# Nanobody mutations against bis(5'-nucleosyl)-tetraphosphatase

The target is bis(5'-nucleosyl)-tetraphosphatase [asymmetrical] from a Planctomycetota bacterium.

Target sequence: MPGVAVPVPPNRRPARGTPEDPIWGAGVIVWRPAAAGPEFLLLRNALHRTWGFAKGHMDREDDDLEQTALRELAEETGLRLRPTDLLPGFADVSSYRPGRRWKRVVLFLARLPDGAEILPSEEHDRFGWFGSEAALERLHHQELKRSLIRAVWRLGLESPAR

Starting nanobody, numbered sequentially along the chain: DVQLVESGGGLVQAGGSLGLSCAASGTDISRGIVGWYRQAPGKQREMVATSVREDLLLYADSAKGRFTISRDNAKNTVYLQMNSLKPEDTAVYYCNYFIPGDGPDDDDYWGQGTQVTVSS

All structures and binding outcomes here are computed predictions rather than measurements.

## 1. What does L58→I do in CDR2?

L58→I is computed to be strongly unfavorable, and the starting design remains the incumbent. The binder's L58 rests against the target's helical S132, E133 and L136, whereas the variant cannot be placed reliably. Isoleucine is equally hydrophobic but branches nearer the backbone, so shape probably matters here.

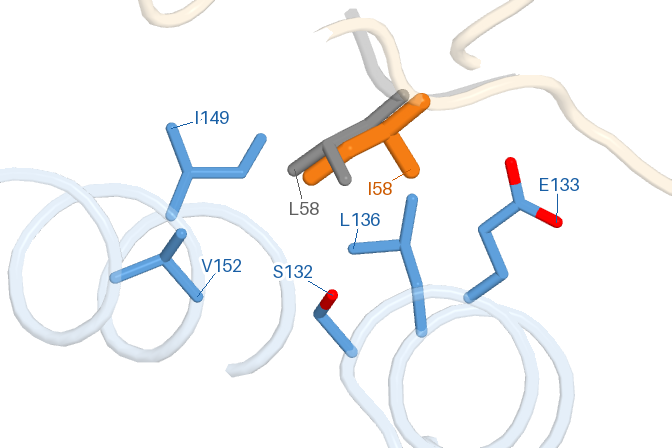
L58→I near the target's S132, E133 and L136, with the old side chain gray, the new one orange and target residues blue. These views use one predicted model apiece and draw its polar contacts as dashes; the description keeps to bonds found in a majority of the models.

## 2. How does L57→K fare next door?

L57→K is computed to be neutral, leaving the incumbent in place. Leucine and lysine both merely graze the target's E133, and the new charge forms no salt bridge. Elsewhere, the binder's Y37 gains a hydrogen bond to the target's R146, without evident benefit.

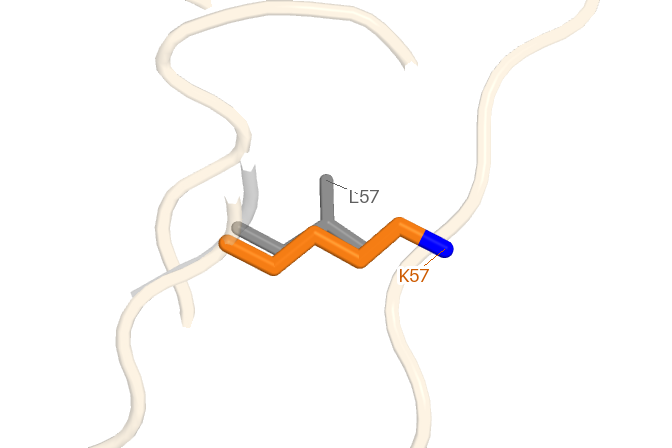
L57→K, with no target residue close enough to be drawn.

## 3. What comes of L56→V, L58→V and D108→N?

Together, L56→V, L58→V and D108→N are computed to be highly unfavorable and are dropped. No dependable binding pose emerges. In CDR2, L56 only brushed the target's V152, but valine shortens the well-seated L58. In CDR3, asparagine removes the charge that paired D108 with the target's R146. Either loss could be responsible.

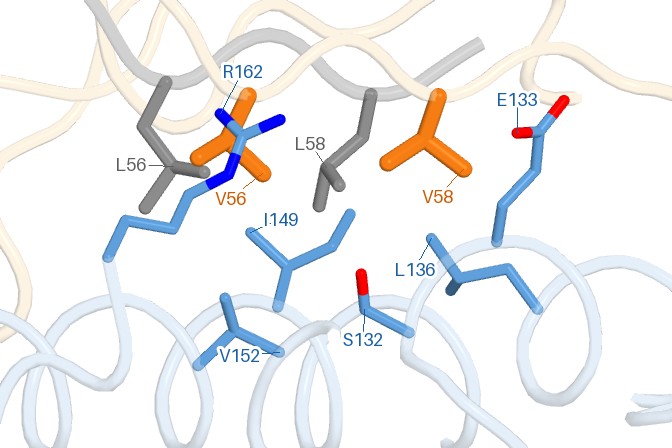
L58→V and L56→V, with target residues including S132, E133, L136 and V152.

## 4. What about V52→E, P100→F and G103→I?

The combination of V52→E, P100→F and G103→I is computed to be very unfavorable, so the incumbent stays. The binder's V52 and P100 both lay against the target's W153, while G103 skimmed V4 and A5. Charge or extra bulk beside the tryptophan may be disruptive, but the variant's pose is too uncertain to tell.

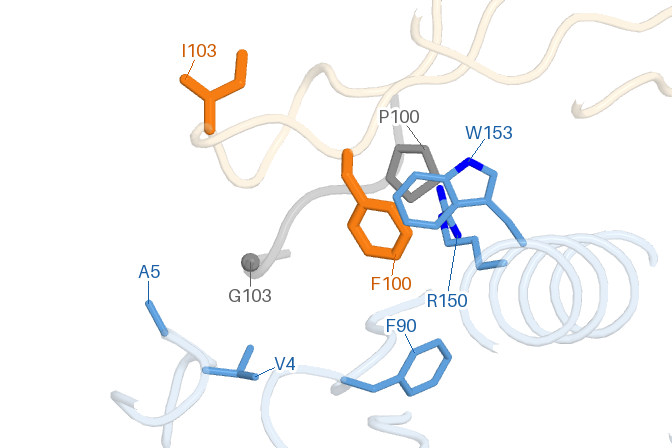
P100→F and G103→I laid onto the earlier design's pose, near the target's V4, A5 and W153.

## 5. What happens with G101→S, D102→R and G103→V?

G101→S, D102→R and G103→V are jointly computed to be favorable, giving a new incumbent. These CDR3 residues hardly engage the target: R102 trades a faint touch on V4 and A5 for one on P2 and G3, and S101 and V103 have no lasting partner. The binder's Y37 and N96 gain hydrogen bonds to the target's R146. Replacing two glycines may steady the loop, though no mutation can be credited alone.

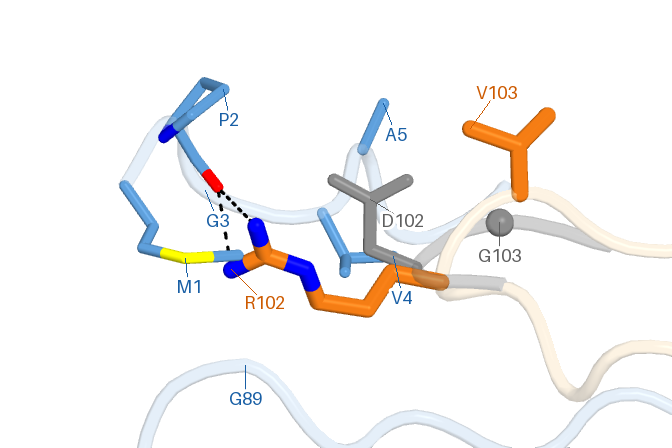
D102→R and G103→V beside the target's P2, G3, V4 and A5.

## 6. Where do L58→S, P100→V and P104→V lead?

L58→S, P100→V and P104→V give a variant computed to be strongly unfavorable, and it is discarded. It has no reliable pose. Serine gives up the nonpolar bulk that met the target's S132, E133 and L136, and valine replaces the proline ring against W153. P104 had no steady partner in the incumbent. Position 58 is again a suspect.

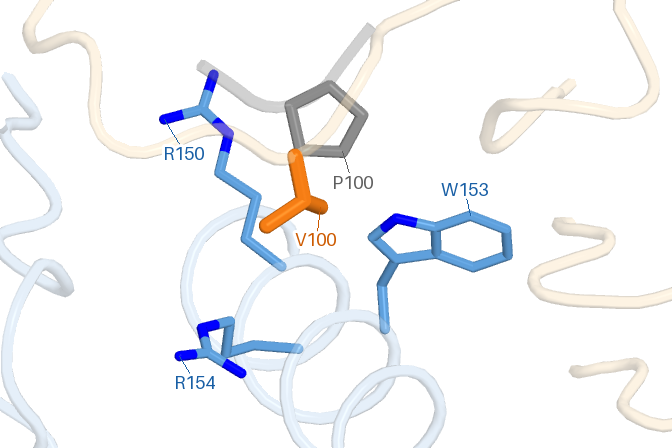
P100→V with the target's R150, W153 and R154.

## 7. What does R31→E do in CDR1?

R31→E is computed to make little difference and is not kept. Arginine only grazed the target's W153, and glutamate makes no persistent contact. Neither has a charged partner, which probably explains why reversing the charge matters so little.

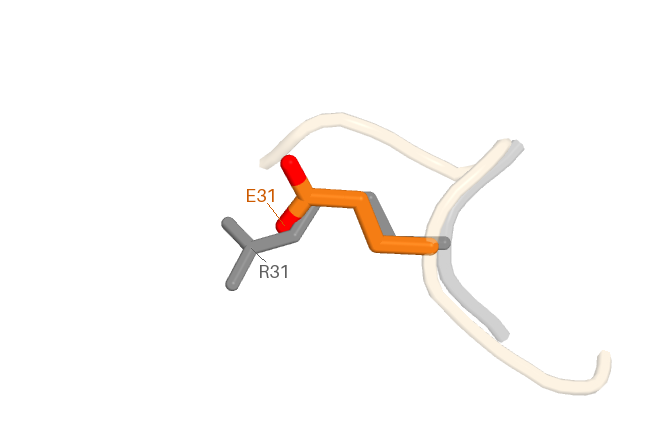
R31→E, with no target residue near enough to be shown.

## 8. What is the effect of V52→Y?

On its own, V52→Y is computed to be severely unfavorable, and the incumbent stands. This CDR2 valine nestles against the target's V152 and W153; with tyrosine, no trustworthy pose is found. The site seems to need a close nonpolar fit that a large ring would spoil.

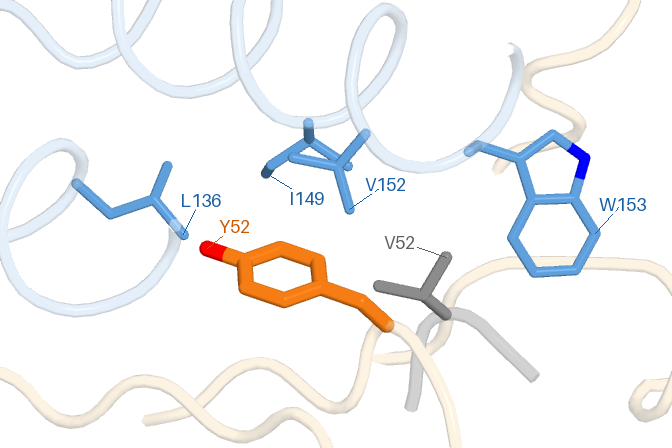
V52→Y among the target's L136, I149, V152 and W153.

## 9. How does I33→P fare in CDR1?

I33→P is computed to be favorable and enters the incumbent. Proline sits against the target's I149 and W153, just as isoleucine did, so the contacts do not explain the gain. Its ring may stiffen CDR1 while still offering a nonpolar surface.

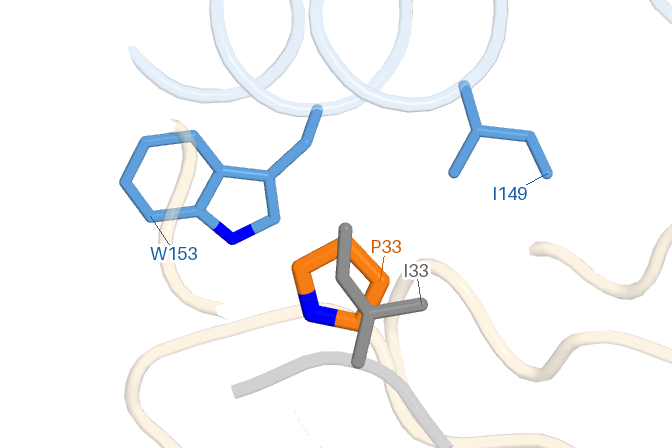
I33→P beside the target's I149 and W153.

## 10. What does P104→V do alone?

For P104→V, the effect is computed to be negligible, so proline stays. In this incumbent it leans on the target's strand residue V93, while valine finds no steady partner. That contact appears dispensable, making this mutation an unlikely cause of the result in variant 6.

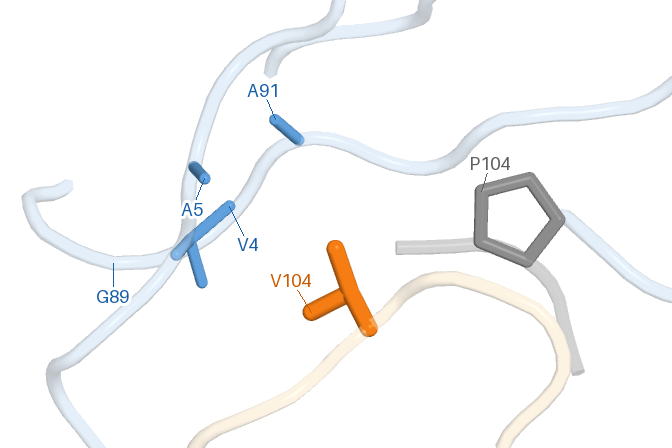
P104→V, with the old binder laid onto the new pose, near the target's V4, A5, G89 and A91.

## 11. What follows from L56→Y, P100→L and D108→T?

The variant with L56→Y, P100→L and D108→T is computed to be very unfavorable and is set aside. Y56 keeps the target's V152 and adds a hydrogen bond to S132, while L100 reaches beyond W153 to F90 and R150. However, T108 cannot form aspartate's salt bridge with R146, and the binder's Y37 and N96 lose their hydrogen bonds to that arginine. These losses may outweigh the added packing.

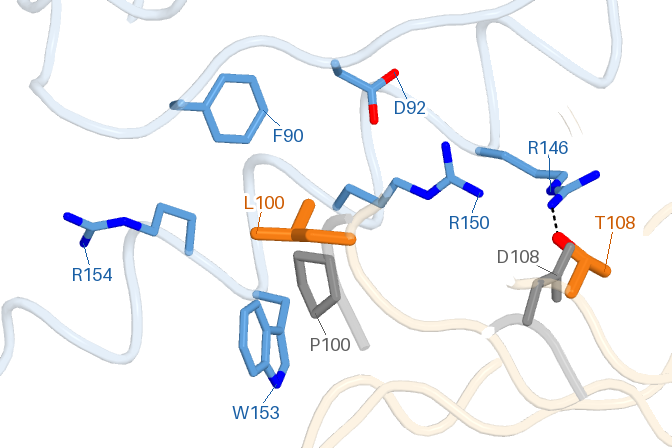
P100→L and D108→T, with target residues including F90, R146, R150 and W153.

## 12. What about N96→Q with D108→F?

Pairing N96→Q with D108→F is computed to be highly unfavorable, and neither is kept. Both original CDR3 residues engaged the target's R146, through a hydrogen bond and a salt bridge respectively. Glutamine lengthens the first and phenylalanine removes the charge of the second, which may be why no dependable pose remains.

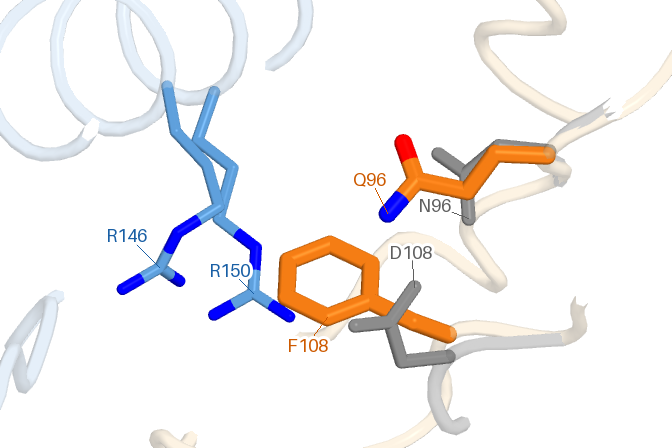
D108→F and N96→Q near the target's R146 and R150.

## 13. How do P100→D and S101→E fare?

P100→D with S101→E is computed to be about neutral, so the incumbent is unchanged. D100 stays against the target's W153 and adds a hydrogen bond to it, while E101 loses serine's faint touch on A91. The binder's R53 gains contact with W153, and D108 pairs with the target's R150, but the Y37 and N96 hydrogen bonds to R146 disappear. Gains and losses may cancel.

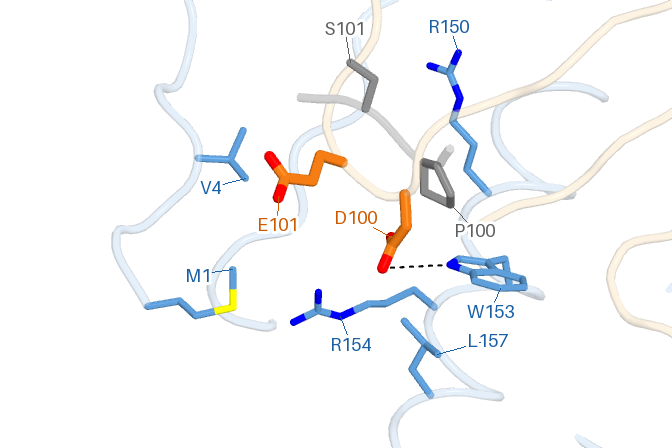
P100→D and S101→E, with target residues including V4, R150 and W153.

## 14. What does S101→I bring?

S101→I is computed to be neutral as well and is not adopted. Isoleucine settles against the target's V4, where serine only brushed A91. The binder's R102 gains a hydrogen bond to the target's V93 backbone but approaches the like-charged R146 and R150, and L56 loses its packing with V152. These shifts plausibly offset one another.

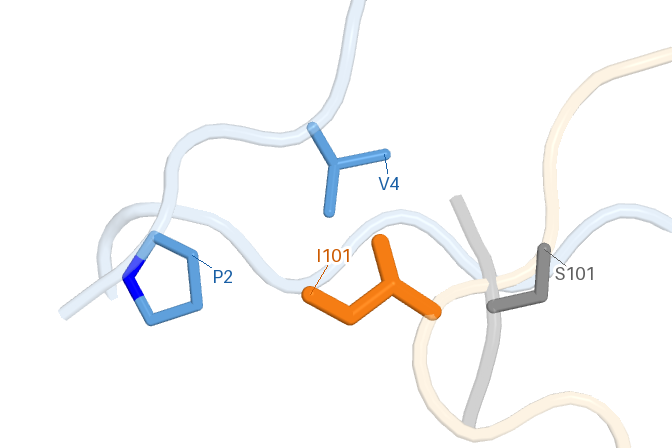
S101→I beside the target's P2 and V4.

## 15. What happens with L56→K in CDR2?

L56→K is computed to be favorable, and this variant becomes the incumbent. Both side chains lie against the target's V152, and no salt bridge appears, so the contacts leave the gain unexplained. Lysine's hydrocarbon stem may preserve the packing while its charged tip faces water.

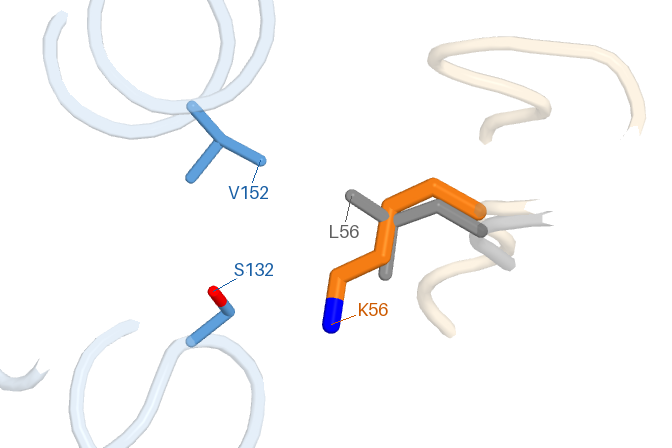
L56→K near the target's S132 and V152.

## 16. What comes of G32→N, T50→N and V52→A?

G32→N, T50→N and V52→A are together computed to be strongly unfavorable, and the incumbent holds. Position 32 still grazes the target's W153 and position 50 still meets I149, but A52 scarcely reaches V152 and W153. The binder's R31 gains a backbone hydrogen bond to W153, while K56 loses V152, and Y37 and N96 lose R146. Looser packing at 52 is a plausible cause, though not an isolated one.

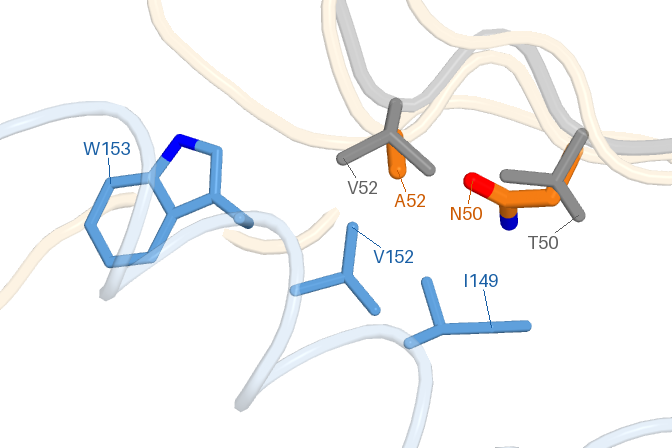
V52→A and T50→N with the target's I149, V152 and W153.

## 17. How do R31→D and F98→M fare?

R31→D with F98→M is computed to be favorable, and both join the incumbent. D31 makes a backbone hydrogen bond to the target's W153, which arginine only brushed. In CDR3, M98 keeps phenylalanine's contacts with R146 and I149 but gives up R150, and the binder's R53 now meets the target's G156. Either mutation could supply the gain. Y37 and N96 lose their hydrogen bonds to R146, so those appear nonessential.

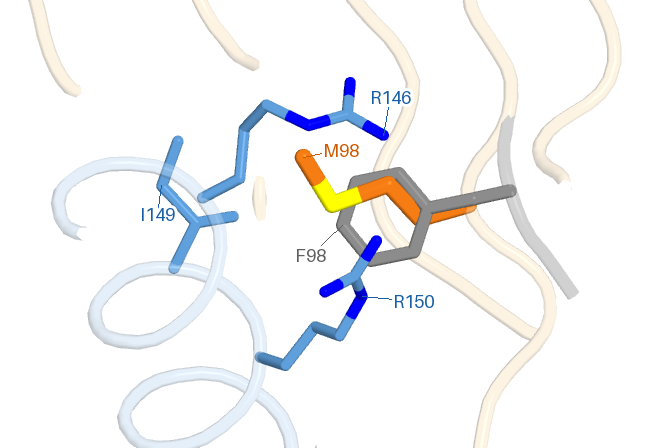
F98→M beside the target's R146, I149 and R150.

## 18. Where do K56→L, M98→L and V103→G lead?

The set K56→L, M98→L and V103→G is computed to be unfavorable and is not kept. L56 holds the target's V152 more loosely, L98 retains R146 and I149, and G103 skims V4 and V93 instead of A91. The binder's L58 and Y59 gain contacts with L136 and E133, but R53 loses its hydrogen bond to the V152 backbone and D108 its salt bridge with R146. Those losses, and undoing the helpful lysine, may contribute.

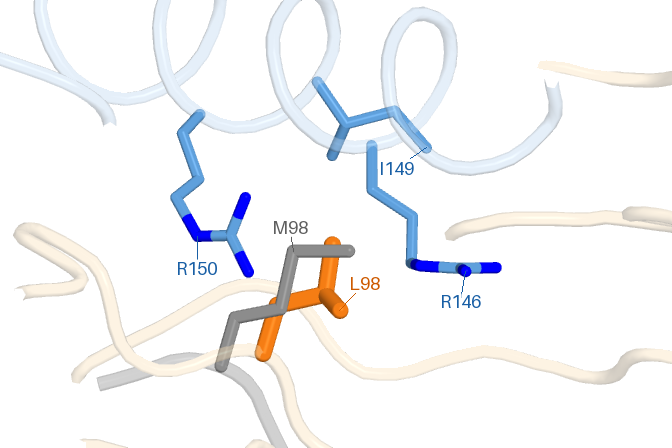
M98→L beside the target's R146, I149 and R150.

## What does this target want from a binder?

The best design is variant 17, carrying R31→D, I33→P, L56→K, F98→M, G101→S, D102→R and G103→V. It is computed to be far more favorable than the start, with a confidently modelled interface.

Final sequence: DVQLVESGGGLVQAGGSLGLSCAASGTDISDGPVGWYRQAPGKQREMVATSVREDKLLYADSAKGRFTISRDNAKNTVYLQMNSLKPEDTAVYYCNYMIPSRVPDDDDYWGQGTQVTVSS

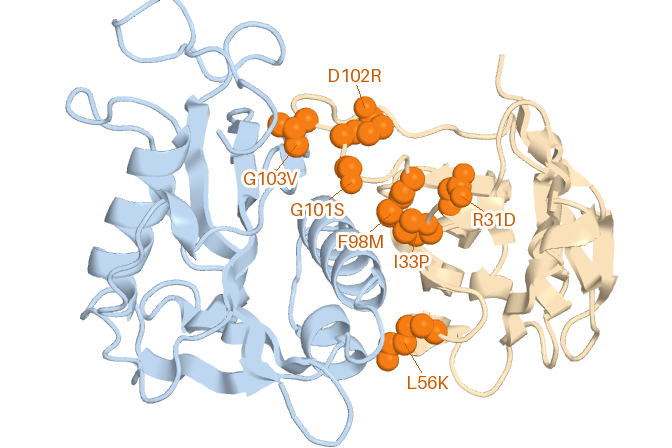
The final complex, with the target pale blue, the binder pale orange and side chains that differ from the start as orange spheres.

The predictions favor close, mostly nonpolar packing on the target's helical I149, V152 and W153, supplied by the binder's P33, T50, V52, M98, P100 and the stem of K56. Leucine at 58 suits the neighboring patch around S132 and E133.

They also favor an acid at 108, facing the target's R146 and R150. Every variant lacking it fares much worse, although it never changes alone. The binder's K64 and D106 form salt bridges with the target's E133 and R104, and M47 meets L136 and Q142, but these positions are untested.

Binder positions 57, 101 and 104 tolerate change, and 100 appears to accept aspartate. The predictions argue against reshaping L58, replacing V52 with something larger, smaller or charged, and trading the charge at 108 for more packing.